Designing a nanobody against a response regulator receiver domain

This site poses a problem of mixed chemistry. Nonpolar side chains on its helices and strands lie among acidic residues and exposed backbone groups, so a binder has to cover the greasy parts without leaving the polar ones stripped of water and short of partners. The target is a response regulator receiver domain-containing protein, possibly just one domain of it, and the binder is a 122-residue nanobody. Every structure and outcome here is a computed prediction, untested by experiment.

Target sequence: MRCLLIDDSPRYLRAARALLEREGVAVVGMAQTGEEALARVAELRPDVTLVDINLSGESGFDLARRLTSGQHHDGRPQVILISSHSADDFEDLIESSPAAGFLDKSNLSAAAIASLVGAD

Starting nanobody: EVQLQASGGGFVQPGGSLRLSCAASGSGVYIKFAGWFRQAPGKEREFVSAIRVRGSDDSYYADSVKGRFTISRDNSKNTVYLQMNSLRAEDTATYYCAPIANIERPNEYNYWGQGTQVTVSS

The two are predicted to dock like this:
Amino acid sequence: MRCLLIDDSPRYLRAARALLEREGVAVVGMAQTGEEALARVAELRPDVTLVDINLSGESGFDLARRLTSGQHHDGRPQVILISSHSADDFEDLIESSPAAGFLDKSNLSAAAIASLVGAD
Amino acid sequence: EVQLQASGGGFVQPGGSLRLSCAASGSGVYIKFAGWFRQAPGKEREFVSAIRVRGSDDSYYADSVKGRFTISRDNSKNTVYLQMNSLRAEDTATYYCAPIANIERPNEYNYWGQGTQVTVSS
Repeated sequence: MRCLLIDDSPRYLRAARALLEREGVAVVGMAQTGEEALARVAELRPDVTLVDINLSGESGFDLARRLTSGQHHDGRPQVILISSHSADDFEDLIESSPAAGFLDKSNLSAAAIASLVGAD
Repeated sequence: EVQLQASGGGFVQPGGSLRLSCAASGSGVYIKFAGWFRQAPGKEREFVSAIRVRGSDDSYYADSVKGRFTISRDNSKNTVYLQMNSLRAEDTATYYCAPIANIERPNEYNYWGQGTQVTVSS
């Protein structure tokens, strides 16, 4: 599984990559902004993109909408929203989002990603 | 992570009924849809039914089970149910429950746990 990480914290990006790679997920790229994320998705064609809802200059919910717009040959890009806050604070926004689901950052794992997107 | 465990399978005669349960456990993962799939020996796994887990309880059914099967949920127990009525021999299969990432393409990118056997025979 090829994963792209989007978060405006370089410290979090390094920690998340190390964790996911140790569990067998290929982290093919990282981005800190929405514009960088769009470019990386087009270039790298990841299986799944993790998007922090609290990005500088743009909401992760808005970015998820932008990332999933358009046509793709073998299906839509899978987006998972991530946050250090509970999903309960964002239920309506998550449900109206085209994202596959939501992960609490403290529970990030290869198994959590796989259970949301159904890929292994 | 979230784990969905299917149970409640068994032996039943044609025309009979059975209720399957799908219990969710785990934390920190928010899924939008959960669903039932089945696989008979020598056949491909096929979609049976799905339900939205939170908010509205929008429900979806394969044509082969519509009118006979009813999906429901009890969020106080973190459980989804499949009520199967008017069972037929062709309903014999291993039944699985799983999250559904894309309700328009329920058979893509599925992650499978253990299933529960349903056998319909006289």

Numbering runs sequentially along each chain and follows no antibody scheme. At the start, the binder's CDR1 loop (G28 to K32) lies against the target's strand around F102 and the neighbouring helices. CDR2 offers R52 and R54 to acidic target residues, and CDR3 covers the target's A114 to G118. Each candidate makes substitutions in the baseline, the best design so far.

Candidate 1. Under G28S/Y30S/Y111M, predicted affinity for the target drops sharply, and no reliable pose emerges. In the baseline, the binder's Y30 rests against target residues A87, E91, I94, E95 and F102, hydrogen bonding to E95 and pairing backbones with F102. The binder's G28 pairs with the target's D104 backbone, and Y111 covers the target's A114, S115 and G118. Serine cannot fill the space of a tyrosine ring, but any of the three substitutions could be responsible.

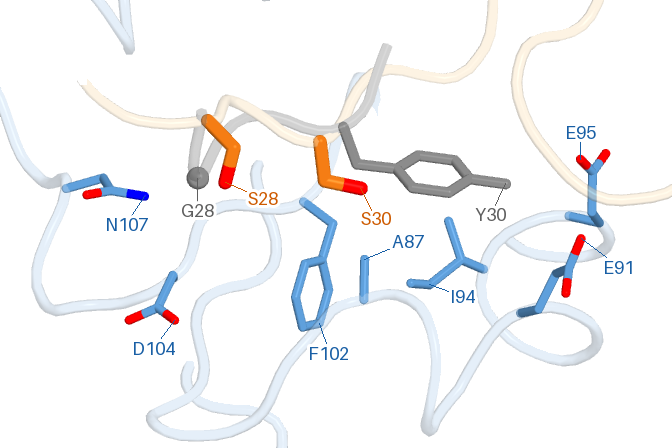
Y30S and G28S near target residues A87, E91, I94, E95, F102 and D104, with old side chains gray, new ones orange and the target's residues blue. Each close-up shows one of several predicted models, with close polar atoms joined by dashes; the text counts only contacts that most of the models share.

Candidate 2. The S27G variant's affinity is estimated to be lower than the baseline's. This CDR1 serine only grazes the target's N107, whereas glycine makes a backbone hydrogen bond to it. The contacts therefore do not explain the loss; a more flexible loop may cost more to order on binding.

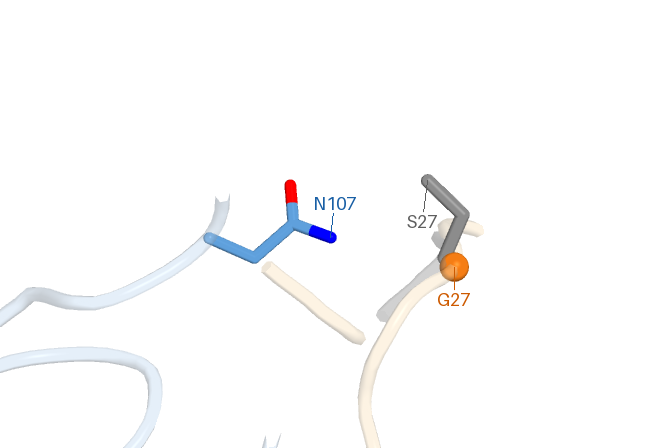
S27G beside the target's N107.

Candidate 3. Under G28L, modelled binding is far worse, with no dependable placement on the target. Here the glycine that pairs with the target's D104 backbone is changed alone. Glycine takes little room and allows backbone angles that other residues resist, so leucine probably crowds the target or distorts CDR1.

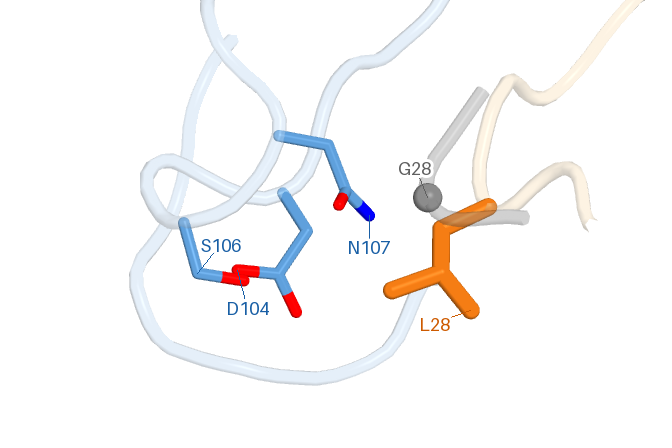
G28L with target residues D104, S106 and N107.

Candidate 4. On this prediction, R54H/E108Y/Y109K would make binding stronger, and it becomes the baseline. In CDR2, R54 gives up a salt bridge to the target's D88, and histidine only brushes the target's E91 and E95. In CDR3, E108 loses a faint contact with the target's D74 and Y109 leaves the target's V117 and G118; neither replacement holds a contact.

The gains lie elsewhere: the binder's V2 backbone bonds to the target's S115, V29 also reaches S115, and K32 meets the target's I94. Meanwhile the binder's Y111 loosens, and N110 shifts its backbone bond from the target's G118 to A119. The nanobody seems to settle differently, though no single substitution can take the credit.

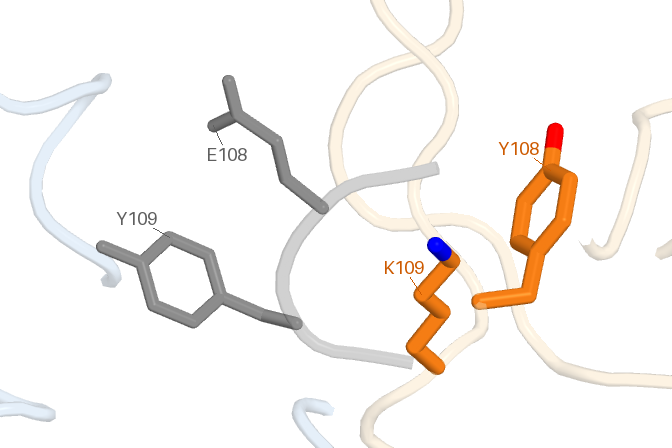
Y109K and E108Y, with the old binder laid onto the new pose and no target residue close enough to draw.

Candidate 5. Under Y30N/P99G/N110Y, computed affinity falls steeply, and the complex is too uncertain to interpret. Asparagine lacks the broad ring of Y30, which now hydrogen bonds to the target's E91 as well as E95. In CDR3, P99 hardly meets the target but may stiffen the loop, while tyrosine adds bulk where N110 lies against the target's G118 to D120. These effects cannot be separated.

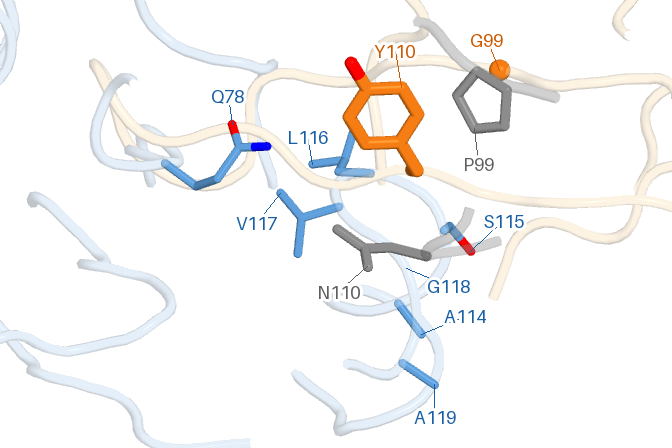
N110Y and P99G laid onto the earlier design's pose, near the target's Q78 and A114 to A119.

Candidate 6. The S27N/Y30E/R52H/Y111K variant's affinity is estimated to be far below the baseline's, and it finds no settled pose. Y30E would put a negative charge beside the target's E91 and E95, while R52H probably removes the salt bridge to E95. Both look unfavourable at an acidic patch, although the changes at the binder's loosely engaged S27 and Y111 may contribute.

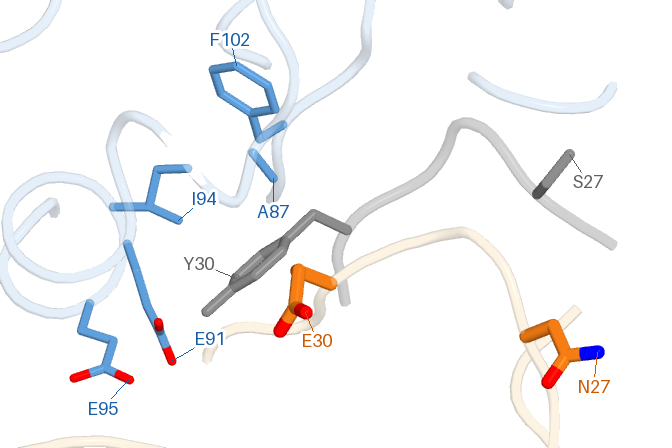
Y30E and S27N with target residues A87, E91, I94, E95 and F102.

Candidate 7. Under G28Q/V29I/Y30R/I31V, predicted binding is much worse, leaving no trustworthy interface. All four lie in CDR1, where V29 fits among the target's L103, A112, S115 and L116, and I31 skims the last two. Arginine at position 30 might suit the nearby glutamates, but it replaces a ring that also covers nonpolar surface. Losing G28 could be enough by itself, as candidate 3 suggests.

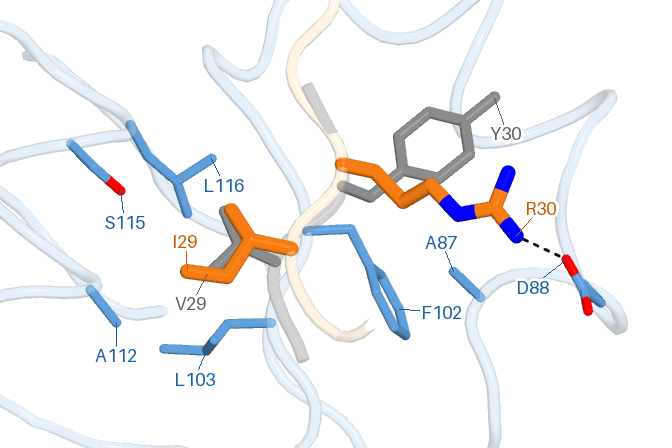
Y30R and V29I among target residues A87, D88, F102, L103, A112, S115 and L116.

Candidate 8. On this prediction, S27N/Y30F/I31A would make binding much weaker, with the binder's position unresolved. Phenylalanine keeps the ring of Y30 but lacks the hydroxyl that can bond to the target's E91 and E95. That hints that the hydroxyl matters. However, the binder's S27 and I31, despite little target contact, may help shape CDR1, so the test is not clean.

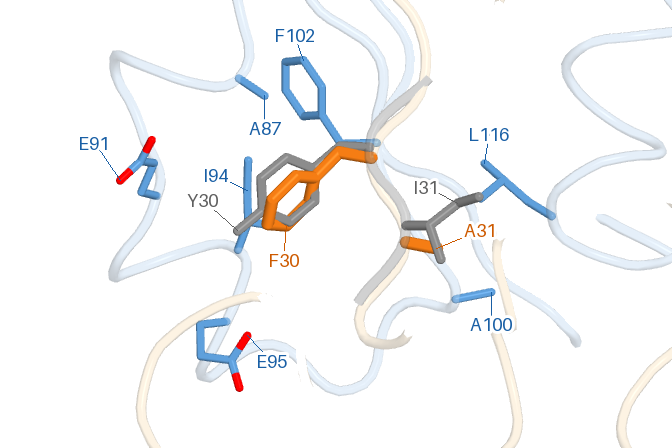
Y30F and I31A with target residues including E91, I94, E95, F102 and L116.

Candidate 9. Under D57G, predicted affinity holds roughly steady, and the baseline stays. Neither aspartate nor glycine at this CDR2 position keeps in contact with the target, which fits the lack of effect.

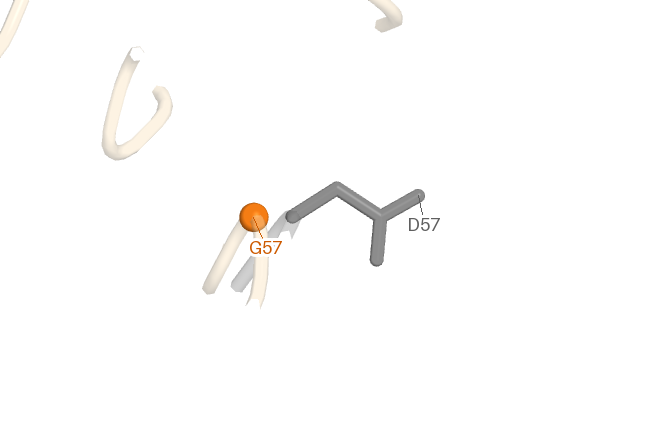
D57G, with no target residue near enough to draw.

Candidate 10. The G28L/G55P/Y111W variant's affinity is estimated to be far lower than the baseline's, and no credible pose forms. Proline constrains CDR2 near the target's E91, and tryptophan enlarges a side chain near the target's A114 and G118. Since G28L is already very damaging alone, we learn little about either.

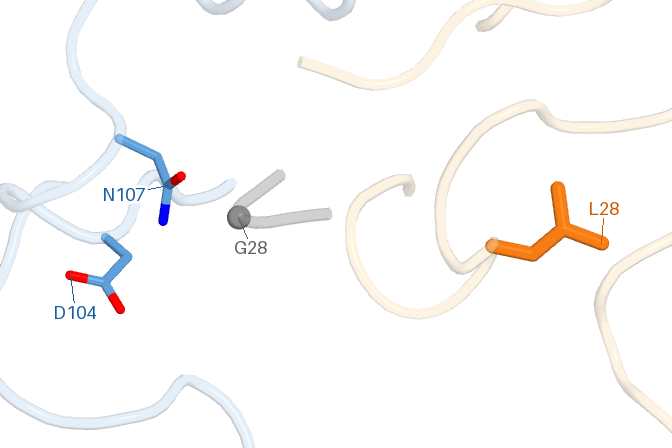
G28L laid onto the earlier design's pose, beside the target's D104 and N107.

Candidate 11. Under V53L, modelled binding is better, and this variant becomes the baseline. Neither side chain holds a target contact, so the contacts give no direct explanation. Leucine may adjust the packing of CDR2 between the binder's R52 and H54. The backbone bond from G28 to the target's D104 disappears, suggesting that glycine's value lies in its size or flexibility more than in that bond.

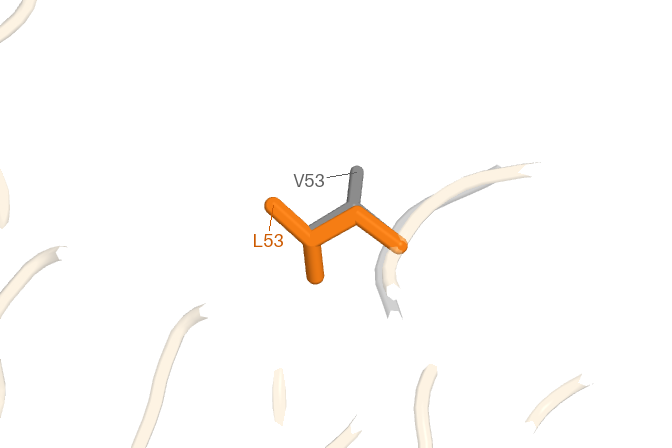
V53L, with no target residue within drawing range.

Candidate 12. On this prediction, G28M/V29A/Y30L/N110Y would weaken binding greatly, and the pose becomes indeterminate. Methionine adds bulk at the sensitive glycine, alanine would underfill the space by the target's L103 and L116, and leucine offers no side-chain hydrogen bond to the target's glutamates. N110Y also alters the contact with the target's A119, so the blame cannot be assigned.

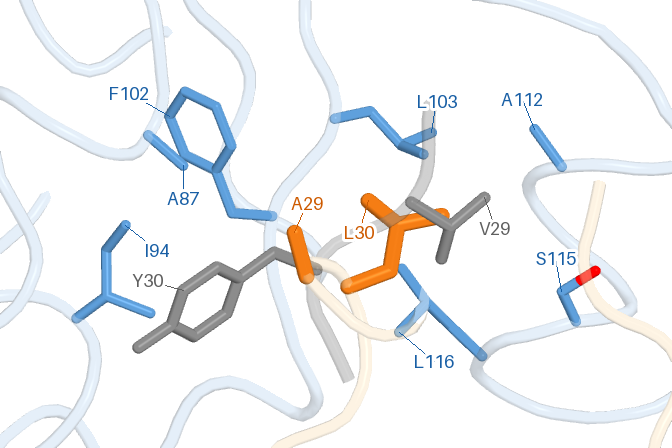
Y30L and V29A laid onto the earlier design's pose, near target residues including I94, F102, L103 and L116.

Candidate 13. Under L53A/D57G/E104R, computed affinity goes down. None of these binder positions has a lasting target contact before or after. Elsewhere, the binder's N102 loses a hydrogen bond to the target's R76, while G28 regains its backbone bond and A101 meets the target's A100. With D57G neutral earlier, suspicion falls on the smaller side chain at 53 or the charge reversal at 104.

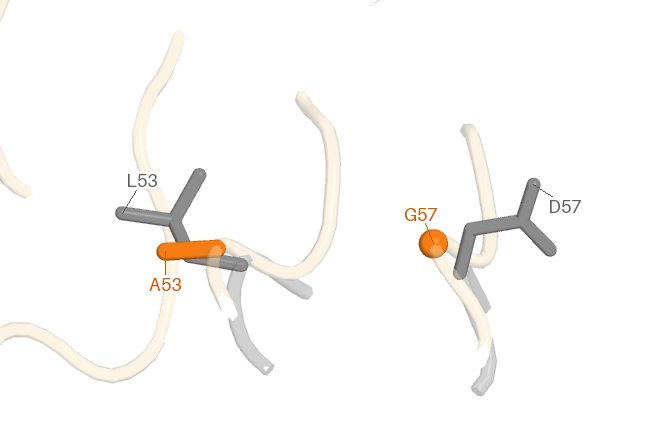
L53A and D57G, with no target residue close enough to show.

Candidate 14. The N102Y variant's affinity is estimated to be below the baseline's. In CDR3, asparagine hydrogen bonds to the target's R76. Tyrosine instead spreads across the target's R76, Q78, A99 and A100 and bonds to the V79 backbone. But the binder's Y30 loses its bond to the target's E91, and K32 leaves the target's G101. The larger ring may gain its contacts at the expense of CDR1's fit.

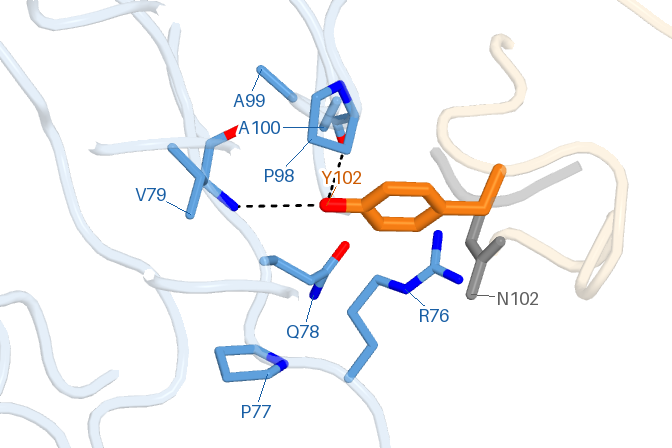
N102Y among the target's R76 to V79 and P98 to A100.

Candidate 15. Under S27H/L53A/Y111F, predicted binding is worse. Histidine just reaches the target's N107, alanine makes no stable contact, and phenylalanine only skims the target's G118. The binder's V29 and K32 lose the contacts with the target's S115 and I94 gained in candidate 4. L53A appears in two weaker candidates now, consistent with a preference for leucine, though it is never tested alone.

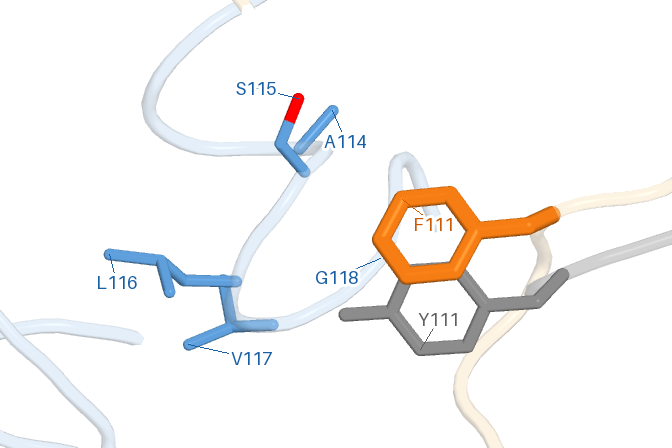
Y111F beside the target's A114 to G118.

Candidate 16. On this prediction, K32R/R52K/P99R/Y111K would make binding far weaker, and no convincing complex results. In the baseline, the binder's K32 hydrogen bonds to the backbone of the target's I94, S97 and A99. Lysine's compact ammonium group suits such a cluster of carbonyls, which arginine's flat tip may not fit. The change to R52, which salt-bridges the target's E95, and two new charges in CDR3 are other possible causes.

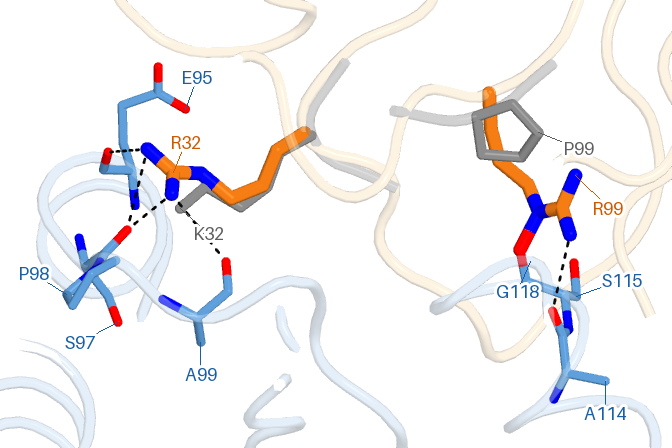
K32R and P99R with target residues E95, S97 to A99, A114, S115 and G118.

Candidate 17. Under F33G/D57G/I100V/Y111F, predicted affinity goes up, and the substitutions are kept. Binder positions 33, 57 and 100 stay clear of the target. F111, however, now lies against the target's L116, V117 and G118, a nonpolar patch suited to a plain aromatic ring. The binder's H54 gains a hydrogen bond to the target's E91 as Y30 loses its own, N110 pairs with the target's A119 backbone, and N102 releases the target's R76. Because F111 makes little contact in candidate 15, its fit probably depends on the surrounding residues, perhaps the smaller ones at 33 and 100.

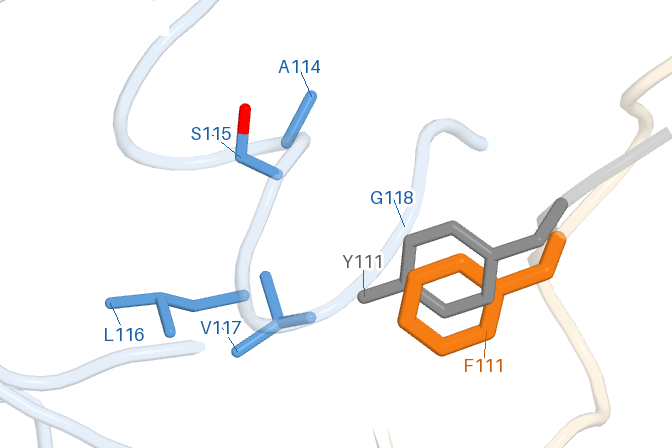
Y111F with target residues A114, S115, L116, V117 and G118.

Candidate 17 is the best design overall, with a confidently modelled interface and predicted binding far better than the start. It carries F33G/V53L/R54H/D57G/I100V/E108Y/Y109K/Y111F.

Final nanobody: EVQLQASGGGFVQPGGSLRLSCAASGSGVYIKGAGWFRQAPGKEREFVSAIRLHGSGDSYYADSVKGRFTISRDNSKNTVYLQMNSLRAEDTATYYCAPVANIERPNYKNFWGQGTQVTVSS

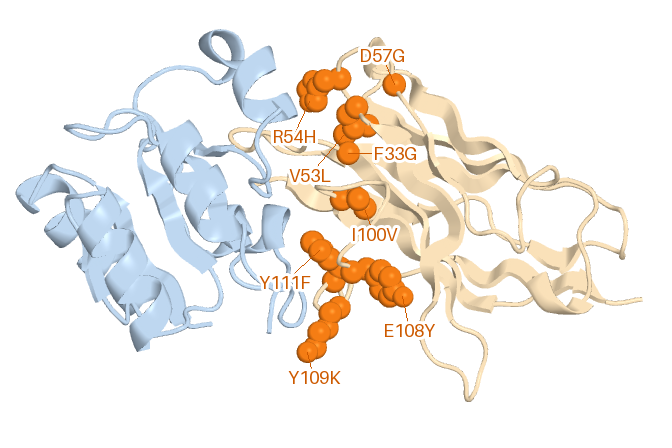
The final complex, with the target pale blue, the binder pale orange and side chains that differ from the start as orange spheres.

The predictions favor an intact CDR1 core. It has glycine at binder position 28, a small hydrophobic side chain at 29 against the target's L103, A112 and L116, and tyrosine at 30 to cover the target's I94 and F102 while bonding to E95. Lysine at 32 serves the target's backbone at I94, S97 and A99. Of these, only position 28 is tested alone, although every candidate that replaces Y30 fares far worse.

Around that core, the favored design places histidine at binder position 54 toward the target's E91, leucine at 53, a backbone partner for the target's A119 at 110, and phenylalanine at 111 over the target's L116 to G118. The predictions argue against a side chain at 28, glycine at 27 and tyrosine at 102, and against counting a new contact as a gain when it disturbs the fit of CDR1.